# Side-chain swaps in a minibinder against Armatimonas MutT

The target is 8-oxo-dGTP pyrophosphatase MutT (NUDIX family) from Armatimonas.

Target sequence: MPTFPTRPPNSVQVVLWDGDGRVLLQKREDFRLWSLPGGGIESGETPEDAAVREVREETGLAITVERCVGFYWRPDLPGGGALIQVYLGRVVGKVGESGWESVAVDWFPLDKLPRSVPGWTRTVLTDAVVGGAPVRRIQRLPLWKAWLVRLLYALRSLRNRLMRRG

Starting binder sequence: GAKLVILELLLTFVYGLIELVFVPTDEEIDKEFQKEFDNFLKGLKALLKDDEASDEEVREFFDKYFEKFDKLKEKVKEKQ

Here is the predicted structure of the unmutated complex.
């Protein structure tokens, strides 16, 4: 079993409630999954500042961070894994719609989440609802899924190398 | 050669299943997938070590597992 990393988080995500039992999700163009807004933490940026910036960039919403929900270690992702710090946020305004990518953004009832919301994200949402001290979770894929991810990246690497030969 | 056929069919296999990585699956489904995936990996390893494997033998190996995994994918859809 992998141990929880001692390094700082490299990305953030934010749980946003609308006050009526709904959560904000965004649909990524790749894999077409609904996930929490968030992204990488930039050099010299605090995780909290990254959370505010990513939400604004992806959704047009201005938020305040209310608390840390937890830290989620996903070792099966490429690049040595993703260590994600998740916050609970509150919407304080809308900046407008300009500057958004073509990513769909919408509010979903917690009891009617889209099927394409990953199990990893469903666990995060449960943690946010339960509350309390920030959690620390290792979120592994079932072994067959982890192997699939590894095979995909190995094959992409091999095919890219073969395409560049000559 | 047979190694190139393996690469192309393996890419097809992986891309056909990758969409399921993030779909929630219960413990029963995961056990079924894991069993077949383990068998697939063992067979694939043997196939890669067989310097005399024909293109036809490679295609037969992959067709077997395409069928098995297509049935498992249907079970995921049924539980949605």

Every structure and every effect on binding here is a computed prediction, not a measurement.

## Trial 1: p.Phe37Met

In this model, p.Phe37Met appears to leave the binder no better or worse at binding the target. On the binder's second helix, Phe37 lies against target Trp144, Trp147, Leu148 and Leu151. Methionine keeps all but Leu151, suggesting that a flexible hydrophobic chain can stand in for the ring. The starting sequence remains the working design.

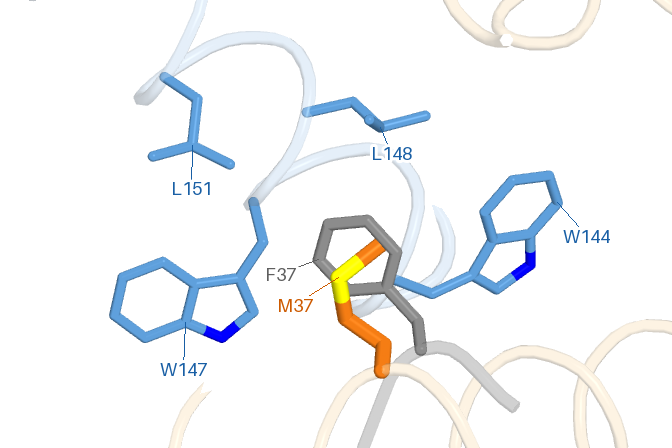
Binder swap p.Phe37Met beside target Trp144, Trp147, Leu148 and Leu151, with the old side chain gray, the new one orange and target residues blue. These views use one predicted model apiece and draw its polar contacts as dashes; the text goes by what most predictions agree on, which may be fewer bonds.

## Trial 2: p.Leu20Glu, p.Val23Ile and p.Leu41Lys

With p.Leu20Glu, p.Val23Ile and p.Leu41Lys introduced, predicted affinity rises. Position 20, in the binder's first helix, gives up packing on target Trp144. It and loop position 23 keep their backbone hydrogen bonds to target Lys145. In the second helix, Lys41 rests on target Trp147, which leucine only grazed; lysine's long hydrocarbon stem can lie along a ring. No swap can be credited alone, and all three enter the working design.

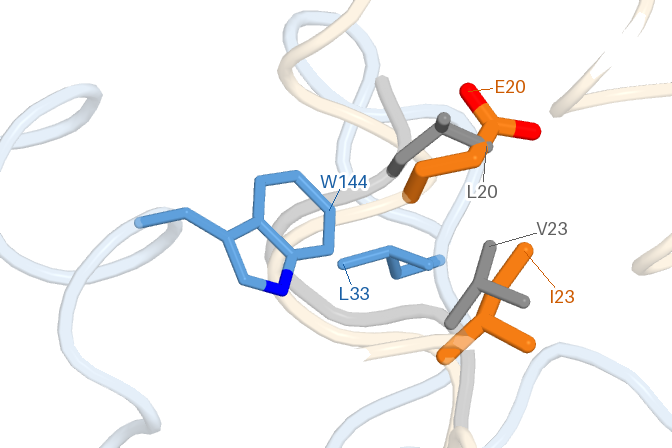
Swaps p.Leu20Glu and p.Val23Ile with target Leu33 and Trp144.

## Trial 3: p.Ile18Met, p.Phe22Glu and p.Phe37Met

The variant with p.Ile18Met, p.Phe22Glu and p.Phe37Met has lower predicted affinity than the working design. In the binder's first helix, Met18 loses isoleucine's contact with target Phe31. Glu22 gains a backbone hydrogen bond to target Gly119, but loses Trp120 and brings a charge beside the nonpolar Leu33 and Pro118. Met37 keeps its position's contacts and was neutral alone, so suspicion falls on the other two. None is kept.

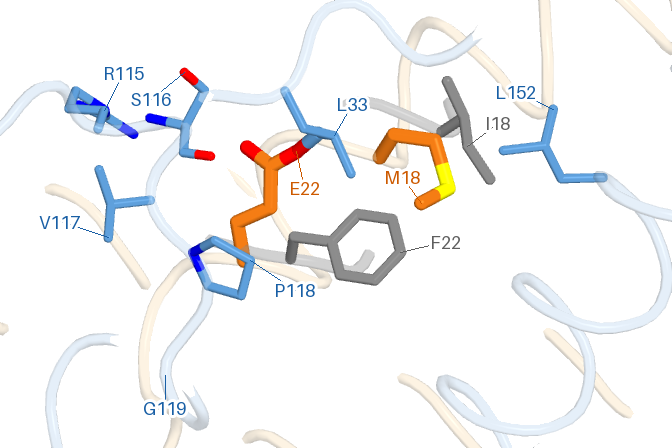
Swaps p.Phe22Glu and p.Ile18Met with target Leu33, Pro118, Gly119 and Leu152.

## Trial 4: p.Glu20Tyr, p.Phe33Tyr and p.Lys41Trp

Together, p.Glu20Tyr, p.Phe33Tyr and p.Lys41Trp compromise predicted affinity. Binder Tyr20 lacks the backbone hydrogen bond to target Lys145, while Tyr33 and Trp41 meet target Trp144 and Trp147 as their predecessors did. The larger rings find no new partners, and the lost bond may contribute to the decline. The working design stands.

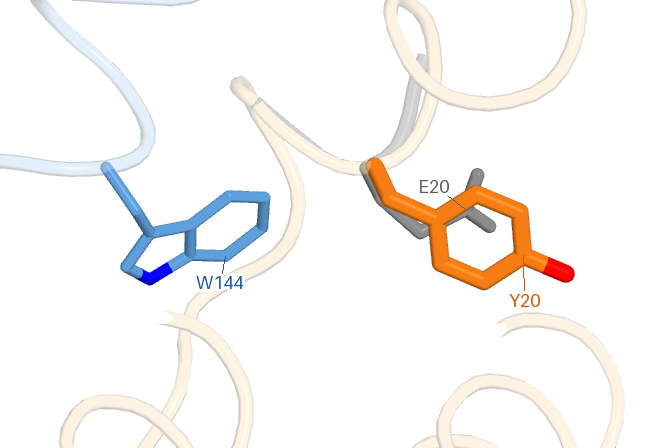
Swap p.Glu20Tyr with target Trp144.

## Trial 5: p.Leu7Glu, p.Glu8Arg and p.Leu17Val

In the model, p.Leu7Glu, p.Glu8Arg and p.Leu17Val leave binding about the same. All lie in the binder's first helix. Position 7 only skims the target and position 8 has no lasting partner, which probably explains their tolerance of altered charge. Val17 has less contact with target Leu148 than leucine had, with no evident net cost. The swaps are not adopted.

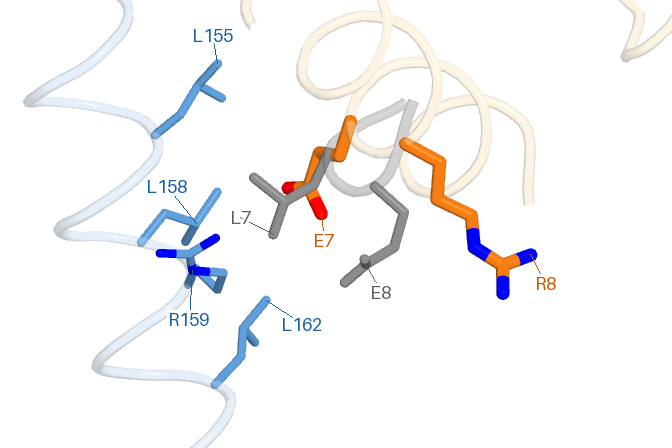
Swaps p.Leu7Glu and p.Glu8Arg with target Leu155, Leu158, Arg159 and Leu162.

## Trial 6: p.Val14Leu, p.Thr25Gln and p.Gln80Val

With p.Val14Leu, p.Thr25Gln and p.Gln80Val in place, computed affinity holds steady. Binder Leu14 covers the same target leucines as valine: 148, 151 and 152. In the binder's loop, Gln25 loses threonine's hydrogen bond to target Lys145, and terminal Val80 drifts from target Arg115. New packing elsewhere, including binder Phe22 on target Leu141, may offset these losses. The working design is unchanged.

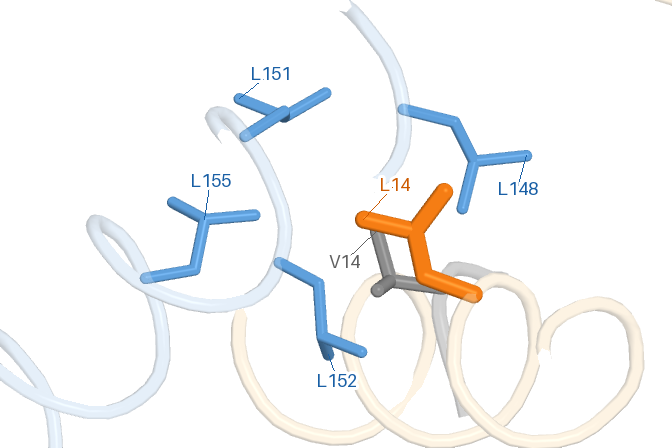
Swap p.Val14Leu with target Leu148, Leu151, Leu152 and Leu155.

## Trial 7: p.Leu17Phe, p.Ile18Met and p.Phe33Tyr

For the variant with p.Leu17Phe, p.Ile18Met and p.Phe33Tyr, predicted affinity is far lower. No reliable binding arrangement emerges, so new contacts cannot be read. The original residues meet target Leu148 (binder Leu17), Phe31 and Leu152 (Ile18), and Trp144 (Phe33). Reshaping them together may spoil the fit across both binder helices. All three are dropped.

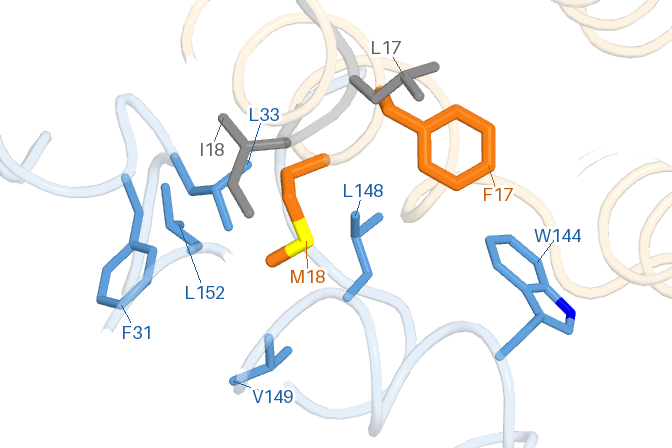
Swaps p.Ile18Met and p.Leu17Phe with target Phe31, Trp144, Leu148 and Leu152.

## Trial 8: p.Leu17Ala and p.Glu20Asp

The pair p.Leu17Ala and p.Glu20Asp weakens modelled binding. Both shorten side chains in the binder's first helix. Ala17 hardly reaches target Leu148, and Asp20 loses the backbone hydrogen bond to target Lys145. Since valine at 17 also loosened its contact without a net penalty, position 20 may matter more, though neither swap is isolated. Neither is kept.

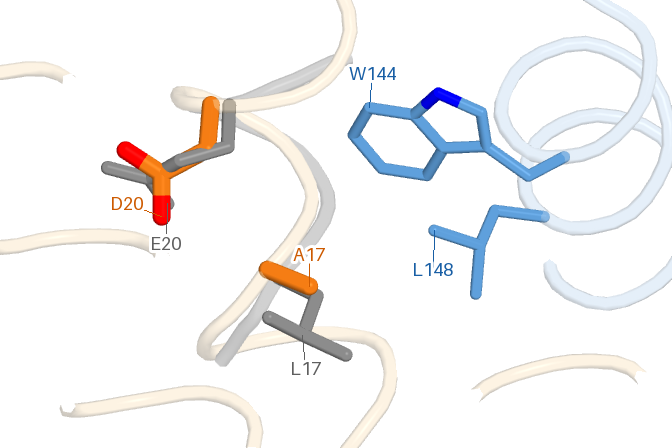
Swaps p.Glu20Asp and p.Leu17Ala with target Trp144 and Leu148.

## Trial 9: p.Phe22Tyr and p.Phe37Pro

In this model, p.Phe22Tyr and p.Phe37Pro appear to leave the binder far worse at binding. The complex is too uncertain to give contacts. Proline lacks the backbone NH a helix needs and may distort the stretch facing target Trp144, Trp147 and Leu148. Tyrosine adds a hydroxyl where binder Phe22 meets target Leu33, Pro118 and Trp120. Either could be responsible, and both are discarded.

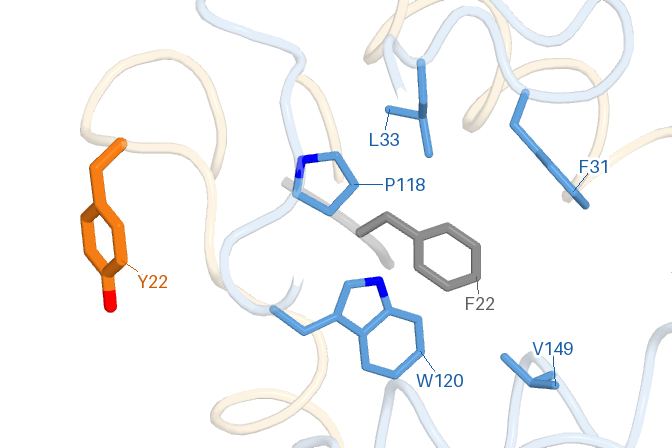
Swap p.Phe22Tyr with target Leu33, Pro118 and Trp120, the variant laid onto the earlier design's pose.

## Trial 10: p.Val21Ile

With p.Val21Ile introduced, predicted affinity rises. Near the end of the binder's first helix, isoleucine keeps valine's backbone hydrogen bond to target Lys145 and its packing against Lys145 and Leu148. Elsewhere, binder Ile18 gains target Leu33, and binder Glu19 hydrogen-bonds to target Ser116. The extra carbon may seat the helix more snugly while preserving a branched shape. This isolated swap joins the working design.

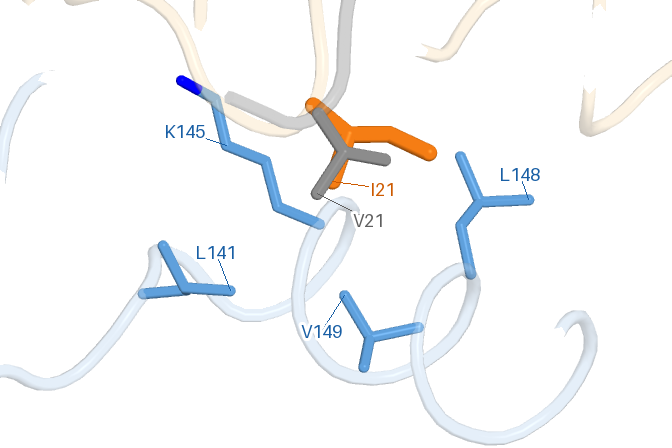
Swap p.Val21Ile with target Leu141, Lys145, Leu148 and Val149.

## Trial 11: p.Asp30Leu and p.Gln80Tyr

The variant carrying p.Asp30Leu and p.Gln80Tyr has far lower computed affinity than the working design. In the binder's second helix, Asp30 packs against target Pro142 and hydrogen-bonds to Trp144. Leucine's side chain cannot form such a bond, and it merely brushes Trp144 and Lys145. Tyr80 loses an already faint contact with target Arg115, making position 30 the likelier cause. Both are rejected.

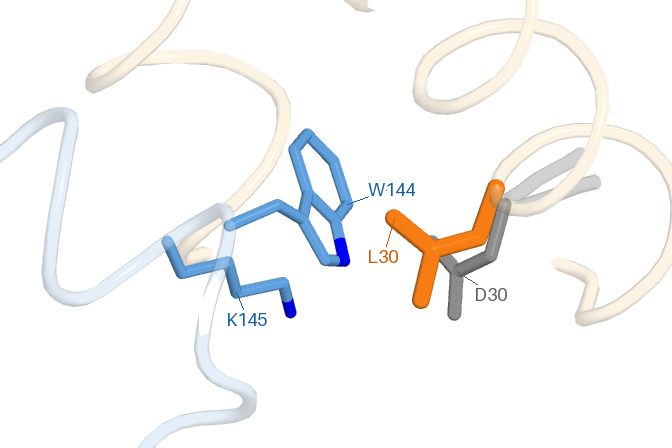
Swap p.Asp30Leu with target Trp144 and Lys145, the old binder laid onto the new pose.

## Trial 12: p.Tyr15Lys, p.Phe22Tyr and p.Lys41Arg

Combined, p.Tyr15Lys, p.Phe22Tyr and p.Lys41Arg severely compromise predicted affinity. Binder Lys15 loses tyrosine's contact with target Leu152, perhaps repelled by the nearby target arginines. Binder Tyr22 loses target Val149 and the backbone hydrogen bond to Gly119, while Arg41 stays on target Trp147. Both variants with Tyr22 fare badly, hinting that its hydroxyl is unwelcome. Nothing carries forward.

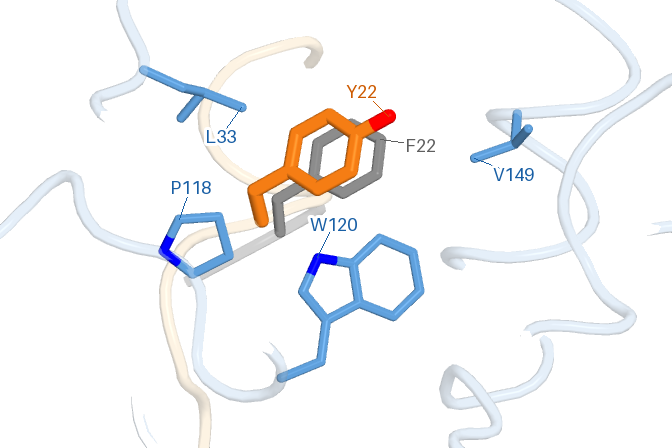
Swap p.Phe22Tyr with target Leu33, Pro118, Trp120 and Val149.

## Trial 13: p.Val14Phe, p.Ile21Met and p.Ile23Val

In the model, p.Val14Phe, p.Ile21Met and p.Ile23Val leave the binder far worse at binding. No trustworthy complex is found. Binder Phe14 may be too bulky beside target Leu151 and Leu152, and Met21 lacks the branching that valine and isoleucine bring against target Lys145 and Leu148. Val23 restores the starting residue where isoleucine meets target Arg115 and Ser116. The causes cannot be separated, and the working design stays.

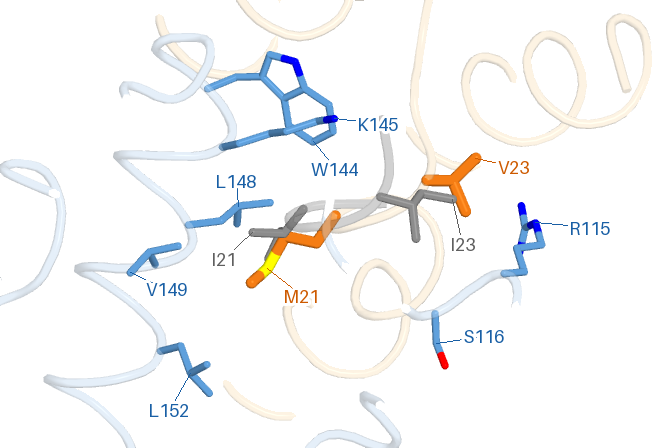
Swaps p.Ile21Met and p.Ile23Val with target Arg115, Ser116, Lys145 and Leu148.

## Trial 14: p.Tyr15Glu and p.Lys45Gln

With p.Tyr15Glu and p.Lys45Gln introduced, modelled affinity rises. Binder Glu15 keeps the contact with target Leu152 and adds salt bridges to target Arg156 and Arg159. Position 45, in the second helix, has no lasting target contact before or after. Charge complementarity at 15 is the likely explanation, consistent with the poor showing of the Lys15 variant, though neither was tested alone. Both swaps enter the working design.

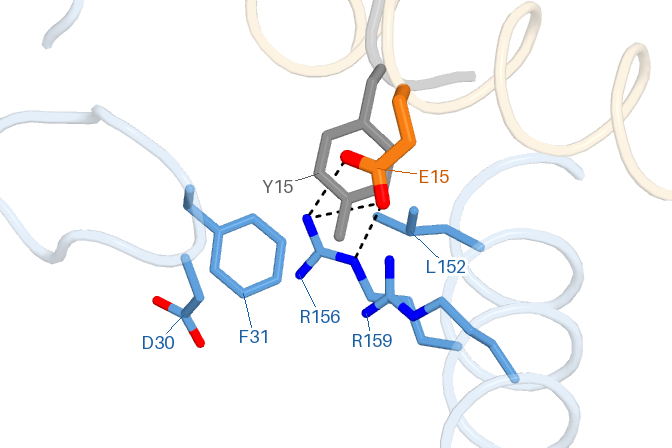
Swap p.Tyr15Glu with target Leu152, Arg156 and Arg159.

## Trial 15: p.Thr25Ile

The p.Thr25Ile variant's predicted affinity matches that of the working design. Binder Ile25 loses threonine's hydrogen bond and packing with target Lys145, and the backbone bonds from binder Ile21 and Ile23 to that lysine also disappear. Binder Asp30 gains a salt bridge to it, possibly compensating. As with glutamine here, threonine's bond seems dispensable. Thr25 is nevertheless retained.

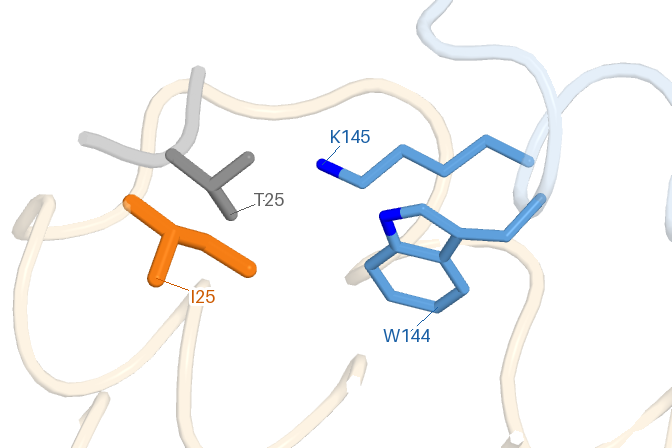
Swap p.Thr25Ile with target Trp144 and Lys145.

## Trial 16: p.Glu19Val, p.Phe37Met and p.Glu74Lys

Together, p.Glu19Val, p.Phe37Met and p.Glu74Lys boost predicted affinity. Binder Val19 gives up a hydrogen bond to target Ser116 and touches the target only lightly. Met37 preserves its position's contacts, and Lys74, in the third helix, has no steady partner. Elsewhere, binder Glu20 gains a salt bridge to target Arg115 and binder Phe40 reaches target Trp147, while binder Glu15 loses its bridge to target Arg159. These indirect shifts may account for the gain, but the swapped residues' own contacts do not. All three join the working design.

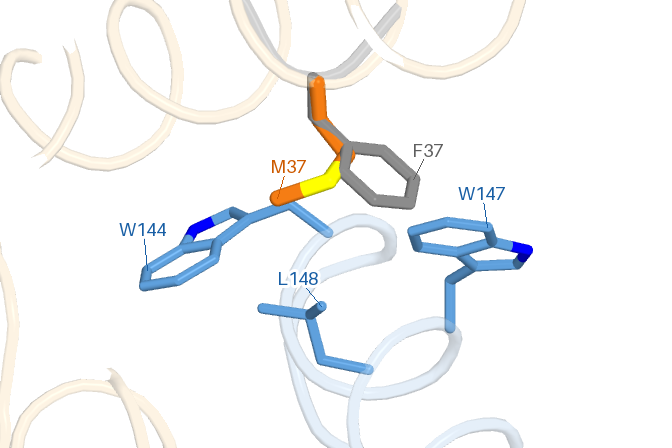
Swap p.Phe37Met with target Trp144, Trp147 and Leu148.

## Trial 17: p.Phe13Tyr and p.Phe33Gln

In this model, p.Phe13Tyr and p.Phe33Gln appear to leave the binder far worse at binding. Binder Tyr13 loses a marginal contact with target Leu148. Gln33 still meets target Trp144, but without an aromatic face, and the backbone bonds from binder Glu20 and Ile23 to target Lys145 vanish. The phenylalanines may help hold the binder in shape, although the contacts do not explain so large a drop. Both swaps are dropped.

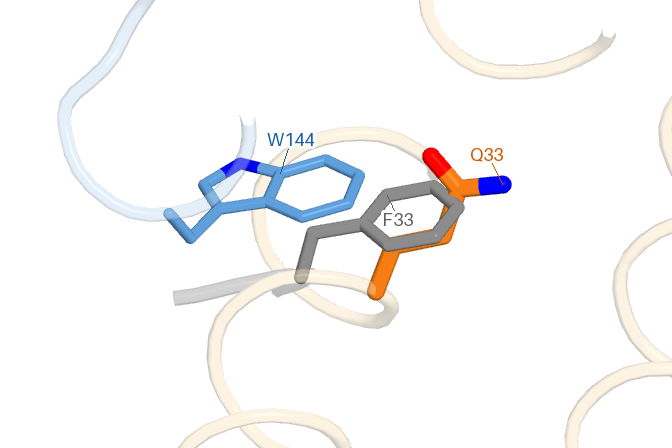
Swap p.Phe33Gln with target Trp144.

## Trial 18: p.Leu11Val

With p.Leu11Val introduced, computed affinity holds steady. In the binder's first helix, valine still reaches target Leu155, although binder Leu10, Val14 and Glu15 each shed some packing against the target's leucines. A smaller hydrophobic side chain seems sufficient here. The working design keeps Leu11.

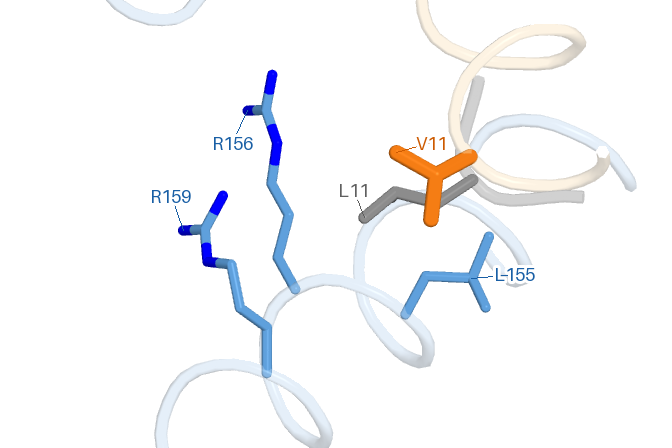
Swap p.Leu11Val with target Leu155, Arg156 and Arg159.

## The resulting design

The best design overall is the one from trial 16: GAKLVILELLLTFVEGLIVEIFIPTDEEIDKEFQKEMDNFKKGLQALLKDDEASDEEVREFFDKYFEKFDKLKKKVKEKQ

It carries p.Tyr15Glu, p.Glu19Val, p.Leu20Glu, p.Val21Ile, p.Val23Ile, p.Phe37Met, p.Leu41Lys, p.Lys45Gln and p.Glu74Lys. Its interface is modelled with confidence, and it is predicted to bind far better than the starting design.

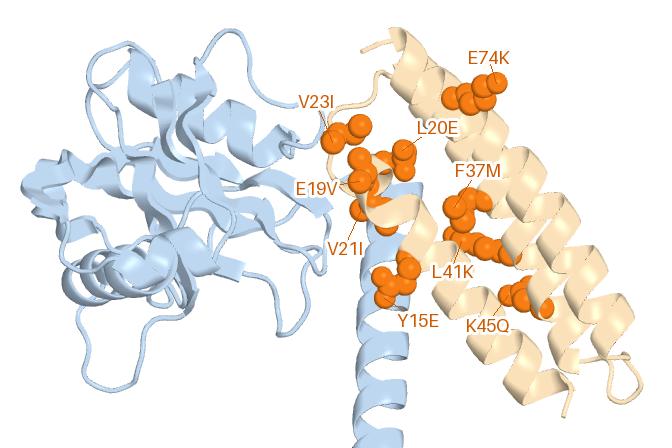
The final complex, with the target pale blue, the binder pale orange and side chains that differ from the start as orange spheres.

## What this target wants from a binder

The predictions favor hydrophobic cover for the target helix bearing Trp144, Trp147, Leu148, Leu151, Leu152 and Leu155. Binder positions 10, 11, 14, 17, 18 and 21 supply medium-sized aliphatic side chains, with isoleucine preferred over valine at 21. Phe33, Phe40, methionine or phenylalanine at 37, and the stem of Lys41 cover the target's tryptophans. Binder Phe22 suits the nonpolar patch formed by target Phe31, Leu33, Pro118, Trp120 and Val149.

Around this core, the predictions favor acidic binder residues: Glu15 facing target Arg156, Glu20 facing target Arg115, and Asp30 hydrogen-bonding to target Trp144. The binder's backbone at 20, 21 and 23 holds target Lys145, while positions 7, 8 and 25 appear tolerant.

The predictions disfavor variants with lysine at binder position 15, methionine at 18 or 21, tyrosine or aspartate at 20, polar groups at 22 or 33, leucine at 30, phenylalanine at 14 or 17, or proline within the second helix. These warnings all come from combined swaps, so each remains an inference about the individual position.